User: The target is a bacterial CULT domain-containing protein, or possibly one domain of it, with this sequence: MESDTEVAPDNTVRCAACGHDVTDRRLAIEVSGSHWHRCRNPAGWSFQIGCFSDAPGCSSDGSATDHATWFPGYAWCFAPCGSCGTHLGWWYLGRDTFVGLIVSRIR

The starting binder is this nanobody: QVQLQESGGGLVEAGGSLRLSCLGSGLIFSLYTMGWFRQAPGKEREFVASIRPSDGKTNYADSVKGRFTISRDNAKNTVYLQMSSLKPEDTAVYYCAGSGPFGPQVWGQGTQVTVSS

Predicted starting complex, target first:
Amino acid sequence: MESDTEVAPDNTVRCAACGHDVTDRRLAIEVSGSHWHRCRNPAGWSFQIGCFSDAPGCSSDGSATDHATWFPGYAWCFAPCGSCGTHLGWWYLGRDTFVGLIVSRIR
Amino acid sequence: QVQLQESGGGLVEAGGSLRLSCLGSGLIFSLYTMGWFRQAPGKEREFVASIRPSDGKTNYADSVKGRFTISRDNAKNTVYLQMSSLKPEDTAVYYCAGSGPFGPQVWGQGTQVTVSS
């Protein structure tokens, strides 16, 4: 008894650790001319992130700060998975709001 | 370099209790979200509980709410899972995990919890 409903494309971006719905590939945006960014923090650790206009499945953690921001003009705070708390990336808060999600921690 | 080591697993009768511990080394423990996941044979790994670094907010899977409590001791680089009212369906390998902005997501090797009926 298979449904007659047409199969929709699966655009859902999910937390790799727990499978929680985090955002949608159609919310992908470019920031500074690219969706993808390789960023290095002051501790020397590098991340590849993808930028999205929103991530409803993320929560926020900590106060926003512009310290060592990768995107000039934007303060940031942590963006953990709203379900399991895995650190997925950062909210960026400036002239608009966007989220950078760590590619290896989403699926 | 960054390592998590679980302990405290074992065999327990249904209705019993266990306390799991997870000792971290080589990470800035107070900056990591720490959590527990479990995997039963033939099933996908599932989320159990987490505790975040800034305000200590906890999250629990619905299947364990009211029975399990996660806590952390930053001075000892340790996270705990107190498990009460254990059921046979809680039988699994329990993994400690840490995530943060300072490196890759880290997983322990797991500790077996077996709940007999």

Where on the target does it sit?

Advisor: It covers the target's loop from Cys81 to His87, the nearby Ala17, Asp61 and Arg105, and an aromatic patch including Trp45, Phe78 and Trp90. Numbering is sequential along each chain, with no antibody scheme. All structures here are computed, as is every verdict on whether a change helps binding, hurts it or leaves it alone.

User: What does the replacement S50D, in the binder's CDR2, do?

Advisor: It is predicted to destabilize the complex severely. Ser50 hydrogen-bonds to the backbone of the target's Cys84, whereas the aspartate mutant cannot be placed reliably. A larger, charged group probably fits poorly where a small hydroxyl meets the backbone. The start remains the running best.

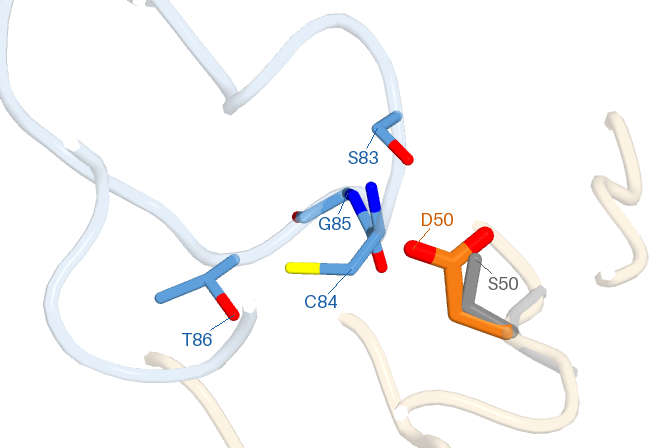
S50D laid onto the earlier pose near the target's Ser83 to Thr86, with the old side chain gray, the new one orange and target residues blue. Throughout, dashed lines are the polar contacts of just the one model drawn; the discussion ignores those that don't recur across predictions.

User: What about Y32R in CDR1 with F102Y in CDR3?

Advisor: The pair is predicted to stabilize the complex and becomes the running best. Neither residue at 32 makes a lasting contact. Phe102 only grazes the target, while Tyr102 rests against its Ala43 and hydrogen-bonds through the backbone to its Trp45. That may outweigh the hydrogen bonds lost by the binder's Thr33 and Arg52, though neither replacement is tested alone.

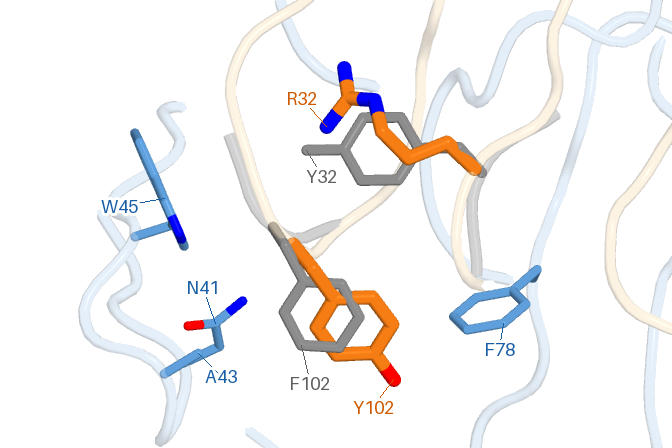
F102Y and Y32R, with the target's Asn41, Ala43, Trp45 and Phe78.

User: And adding P53T in CDR2 and G103E in CDR3?

Advisor: This mutant is also predicted to stabilize the complex, so both carry forward. Position 53 has no stable contact before or after. Glu103 keeps glycine's backbone hydrogen bond to the target's Arg105 and adds a side chain against its Trp45. The binder's Arg32 now forms a salt bridge with Asp61 and touches Phe78, while its Thr33 regains a bond to Gly85 and its Ser54 loses one to Asp61. The credit cannot be divided between the replacements.

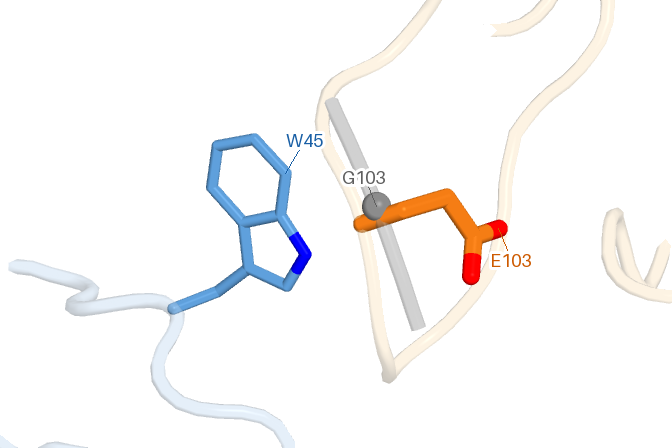
G103E beside the target's Trp45.

User: How does R32Y fare with G100L in CDR3?

Advisor: Together they are predicted to destabilize the complex greatly, leaving no trustworthy arrangement. Tyrosine cannot make Arg32's salt bridge with the target's Asp61, and leucine may crowd the spot where Gly100's backbone bonds to the target's Arg105. Either could be responsible.

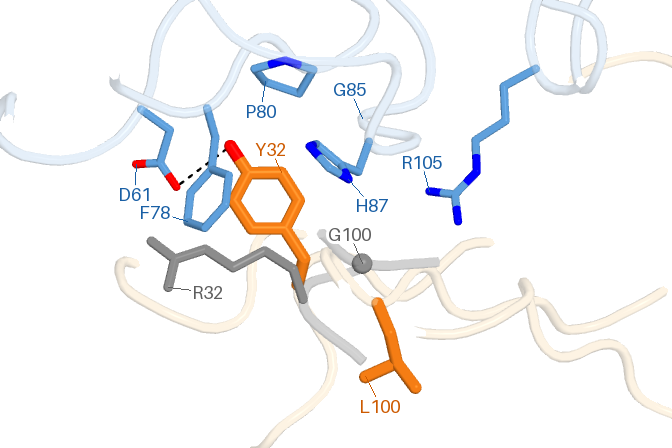
R32Y and G100L, with target residues including Asp61, Phe78, His87 and Arg105.

User: What happens with T33S in CDR1 and Y102K?

Advisor: The prediction is a much less stable complex, with no dependable binding position. Thr33 touches and hydrogen-bonds to the target's Gly85, and Tyr102 by now lies against its Phe78. Losing threonine's methyl could loosen the fit, as could putting a flexible, charged chain beside an aromatic patch.

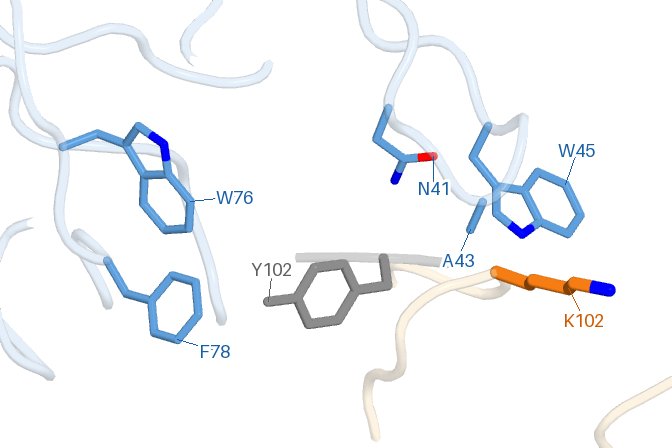
Y102K laid onto the earlier pose near the target's Asn41, Ala43, Trp45, Trp76 and Phe78.

User: What does S50E do?

Advisor: It is predicted to destabilize the complex sharply. As with aspartate, the model cannot settle where the binder sits. Neither acid can ordinarily donate a hydrogen bond as serine can, which may matter beside the backbone of the target's Cys84.

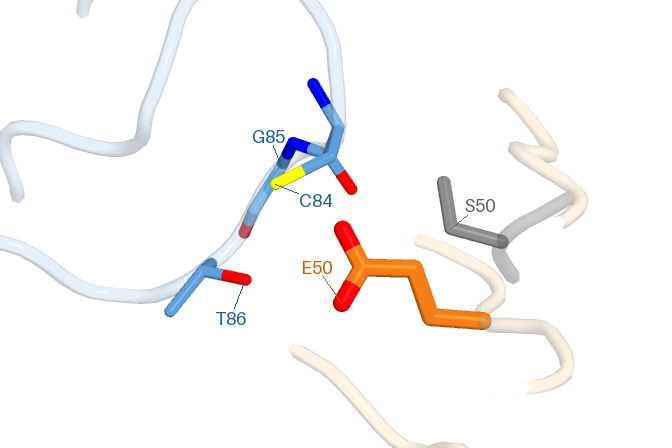
S50E with the target's Cys84, Gly85 and Thr86.

User: And Y102W?

Advisor: Tryptophan is predicted to stabilize the complex and joins the running best. Like tyrosine, it meets the target's Phe78 and makes a backbone hydrogen bond to its Trp45, while the binder's Asn59 loses a bond to Ser83. These contacts do not explain the gain, though a broader ring may cover the aromatic patch better.

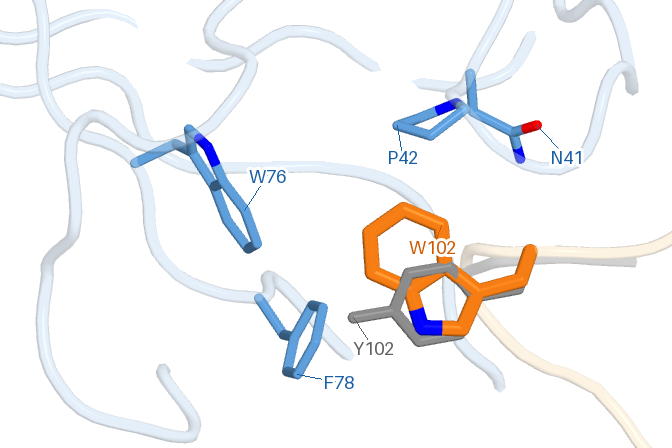
Y102W with the target's Asn41, Pro42, Trp76 and Phe78.

User: What comes of N59Q, in CDR2?

Advisor: A more stable complex is predicted, making this the running best. Asn59 only brushes the target's Ser83, whereas Gln59 hydrogen-bonds to the backbone of both Gly82 and Ser83. The extra methylene seems to bring the same amide within reach of the loop.

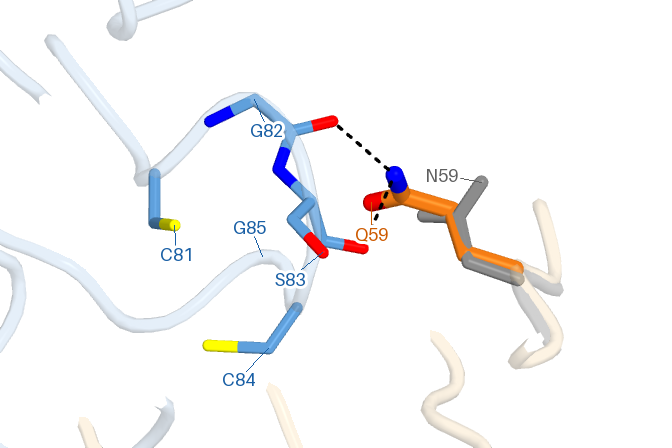
N59Q beside the target's Cys81 to Gly85.

User: How about S50P with Q105Y in CDR3?

Advisor: This mutant is predicted to destabilize the complex heavily, and its placement is uncertain. Proline removes the hydroxyl that bonds to the target's Cys84 and may distort the binder's strand. The binder's Gln105 only skims the target's Ala17, Thr86 and Arg105. The earlier mutants cast suspicion on position 50, but the bulky tyrosine could contribute.

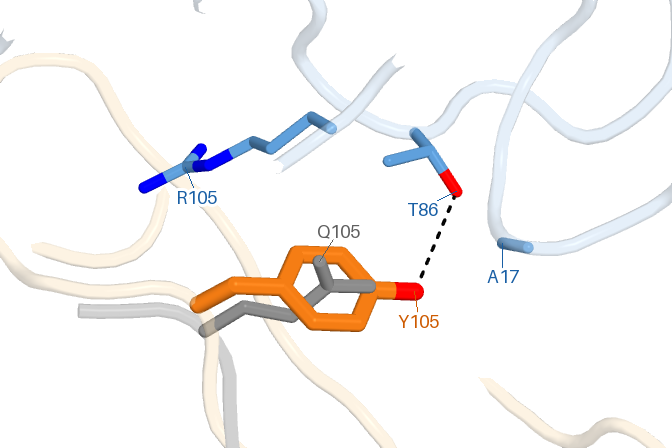
Q105Y with the target's Ala17, Thr86 and Arg105.

User: What does E103L do?

Advisor: It is predicted to destabilize the complex, so glutamate stays. Both residues lie against the target's Trp45 and make the backbone bond to its Arg105, leaving the difference unexplained by contacts. Glutamate's charge may suit the vicinity of that arginine, although no salt bridge appears.

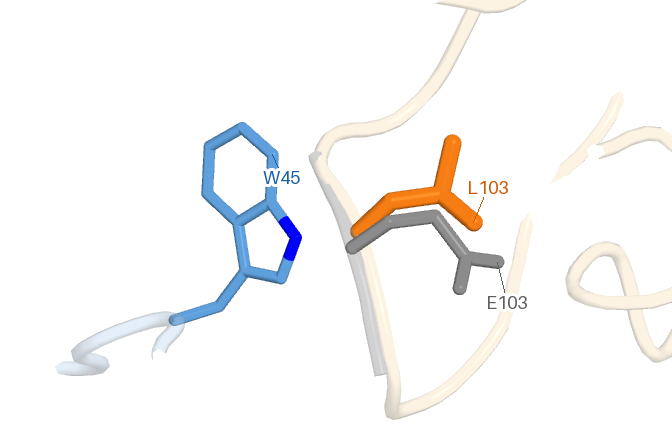
E103L beside the target's Trp45.

User: And S99T, in CDR3?

Advisor: Threonine is predicted to make the complex less stable. It keeps serine's hydrogen bond to the backbone of the target's His87 and adds contact with Thr86, but the binder's framework Arg45 no longer rests against the target's Ala17. The added methyl may nudge the binder out of position.

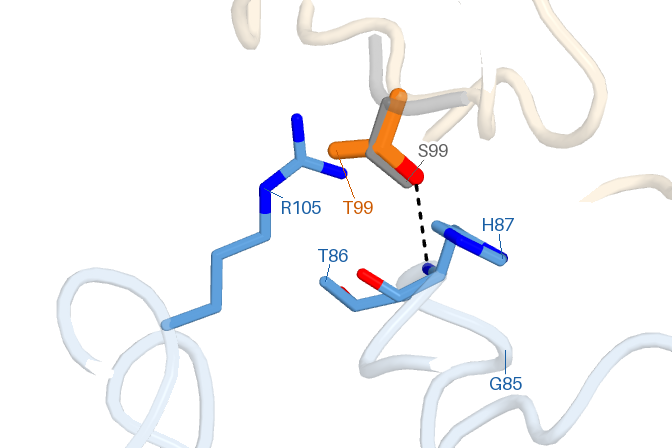
S99T with the target's Gly85, Thr86, His87 and Arg105.

User: What about R52K in CDR2 with G100R?

Advisor: The pair is predicted to destabilize the complex markedly, and no credible arrangement emerges. Arg52 lies against the target's Asp61 in a salt bridge, and lysine keeps the charge but lacks the flat guanidinium group. Arg100 puts bulk and positive charge near the target's Arg105. Their effects cannot be separated.

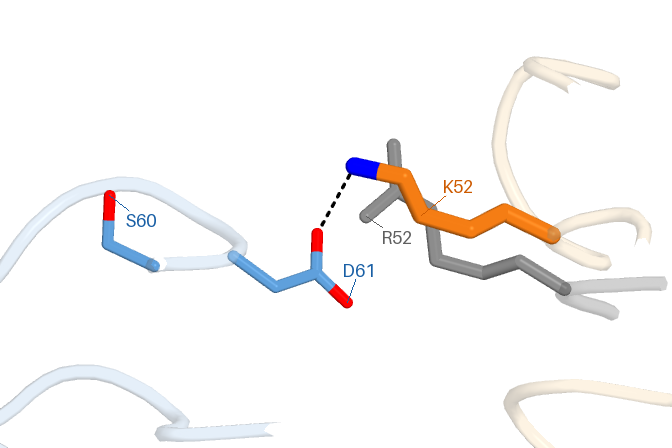
R52K with the target's Ser60 and Asp61.

User: How does R52E fare?

Advisor: It is predicted to destabilize the complex strongly. The salt bridge with the target's Asp61 gives way to neighboring negative charges, which presumably repel. The binder's Gln59 also loses its bonds to Gly82 and Ser83, and its Arg45 stops resting against Ala17.

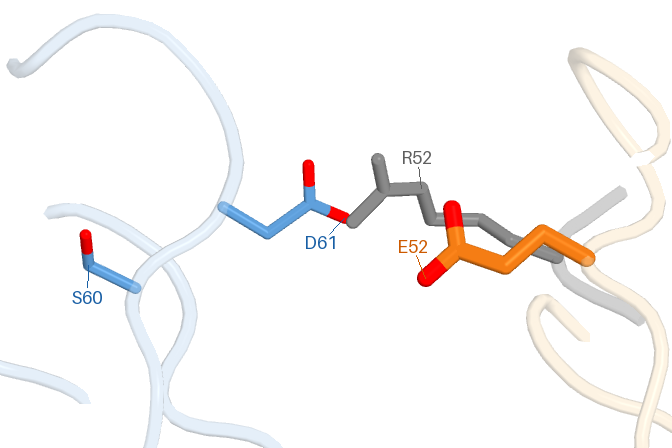
R52E with the target's Ser60 and Asp61.

User: What happens with Q59H and G100N?

Advisor: The complex is predicted to be far less stable. His59 touches the target's Ser83 and Cys84 but lacks glutamine's hydrogen bonds, while Asn100 keeps the backbone bond to the target's Arg105. Framework contacts shift too: the binder's Phe37 leaves Cys18 and Cys84, and its Arg45 loses a bond to Ala16. New contacts by the binder's Arg32 and Phe47 apparently do not compensate, and either replacement could be the cause.

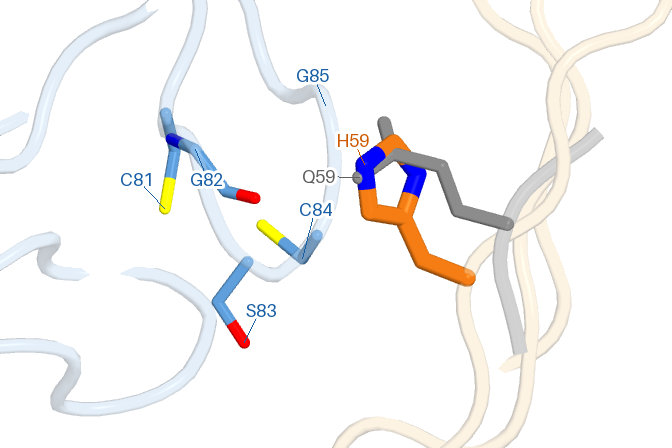
Q59H beside the target's Cys81 to Gly85.

User: And R52H?

Advisor: Histidine is predicted to destabilize the complex greatly. Shorter and mostly neutral, it holds no lasting contact, so the salt bridge with the target's Asp61 disappears. The binder's Phe47 also leaves Ser83. Together with the glutamate mutant, this suggests that position 52 needs reach and positive charge.

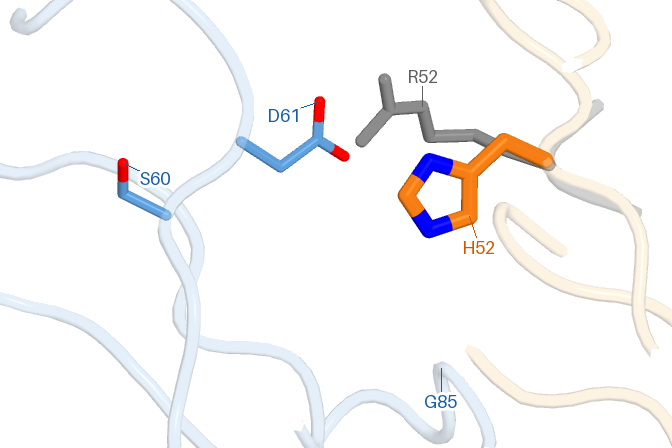
R52H with the target's Ser60, Asp61 and Gly85.

User: What do Q59N and P101R, the latter in CDR3, do?

Advisor: They are predicted to destabilize the complex severely, with no reliable placement. Asparagine returns to the shorter amide that gave up the bonds to the target's Gly82 and Ser83. Pro101 nestles against the target's Phe78, His87 and Trp90 and bonds through its backbone to Asn41. Earlier designs with Asn59 still docked, so a long, charged arginine in this aromatic pocket is the likelier cause.

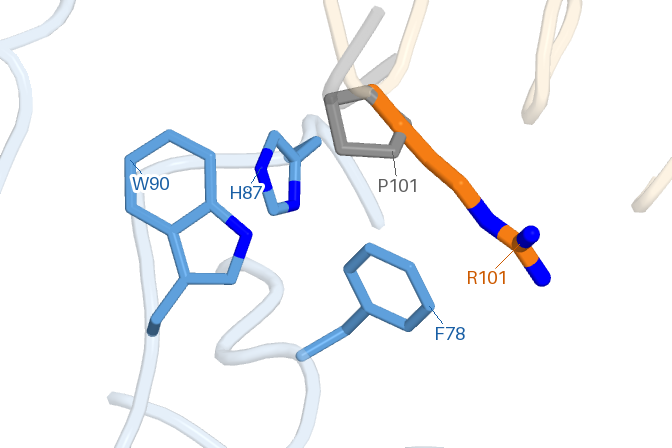
P101R with the target's Phe78, His87 and Trp90.

User: Which design is best overall?

Advisor: The one carrying Y32R, P53T, N59Q, F102W and G103E. It is predicted to form a far more stable complex than the start, and its interface is modelled with confidence.

Its sequence is: QVQLQESGGGLVEAGGSLRLSCLGSGLIFSLRTMGWFRQAPGKEREFVASIRTSDGKTQYADSVKGRFTISRDNAKNTVYLQMSSLKPEDTAVYYCAGSGPWEPQVWGQGTQVTVSS

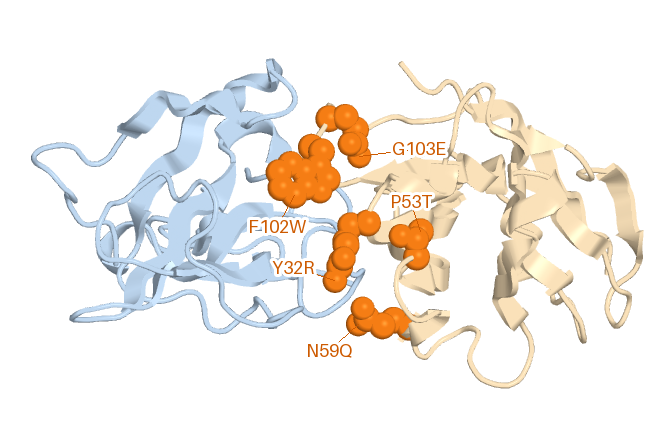
The whole final complex, with the target pale blue, the binder pale orange and side chains that differ from the start as orange spheres.

User: So what does this target want from a binder?

Advisor: The predictions favor small or well-reaching polar groups along the backbone of the target's Gly82 to His87: binder Ser50, Ser99, Gln59 and probably Thr33. The target's Asp61 is best met by Arg52, with Arg32 as another partner.

At the aromatic patch they favor the binder's compact Pro101 and broad Trp102, with Glu103 and Pro104 against the target's Trp45. Gly100 and Glu103 offer their backbone to the target's Arg105. The binder's framework Phe37, Arg45, Phe47 and Trp107 complete the interface around the target's Ala17 and Cys84.

The predictions argue against acids at binder positions 50 and 52, histidine at 52, threonine at 99 and leucine at 103. Proline at 50, larger residues at 100 and positive charges at 101 or 102 also look best avoided, although each appears only alongside another replacement.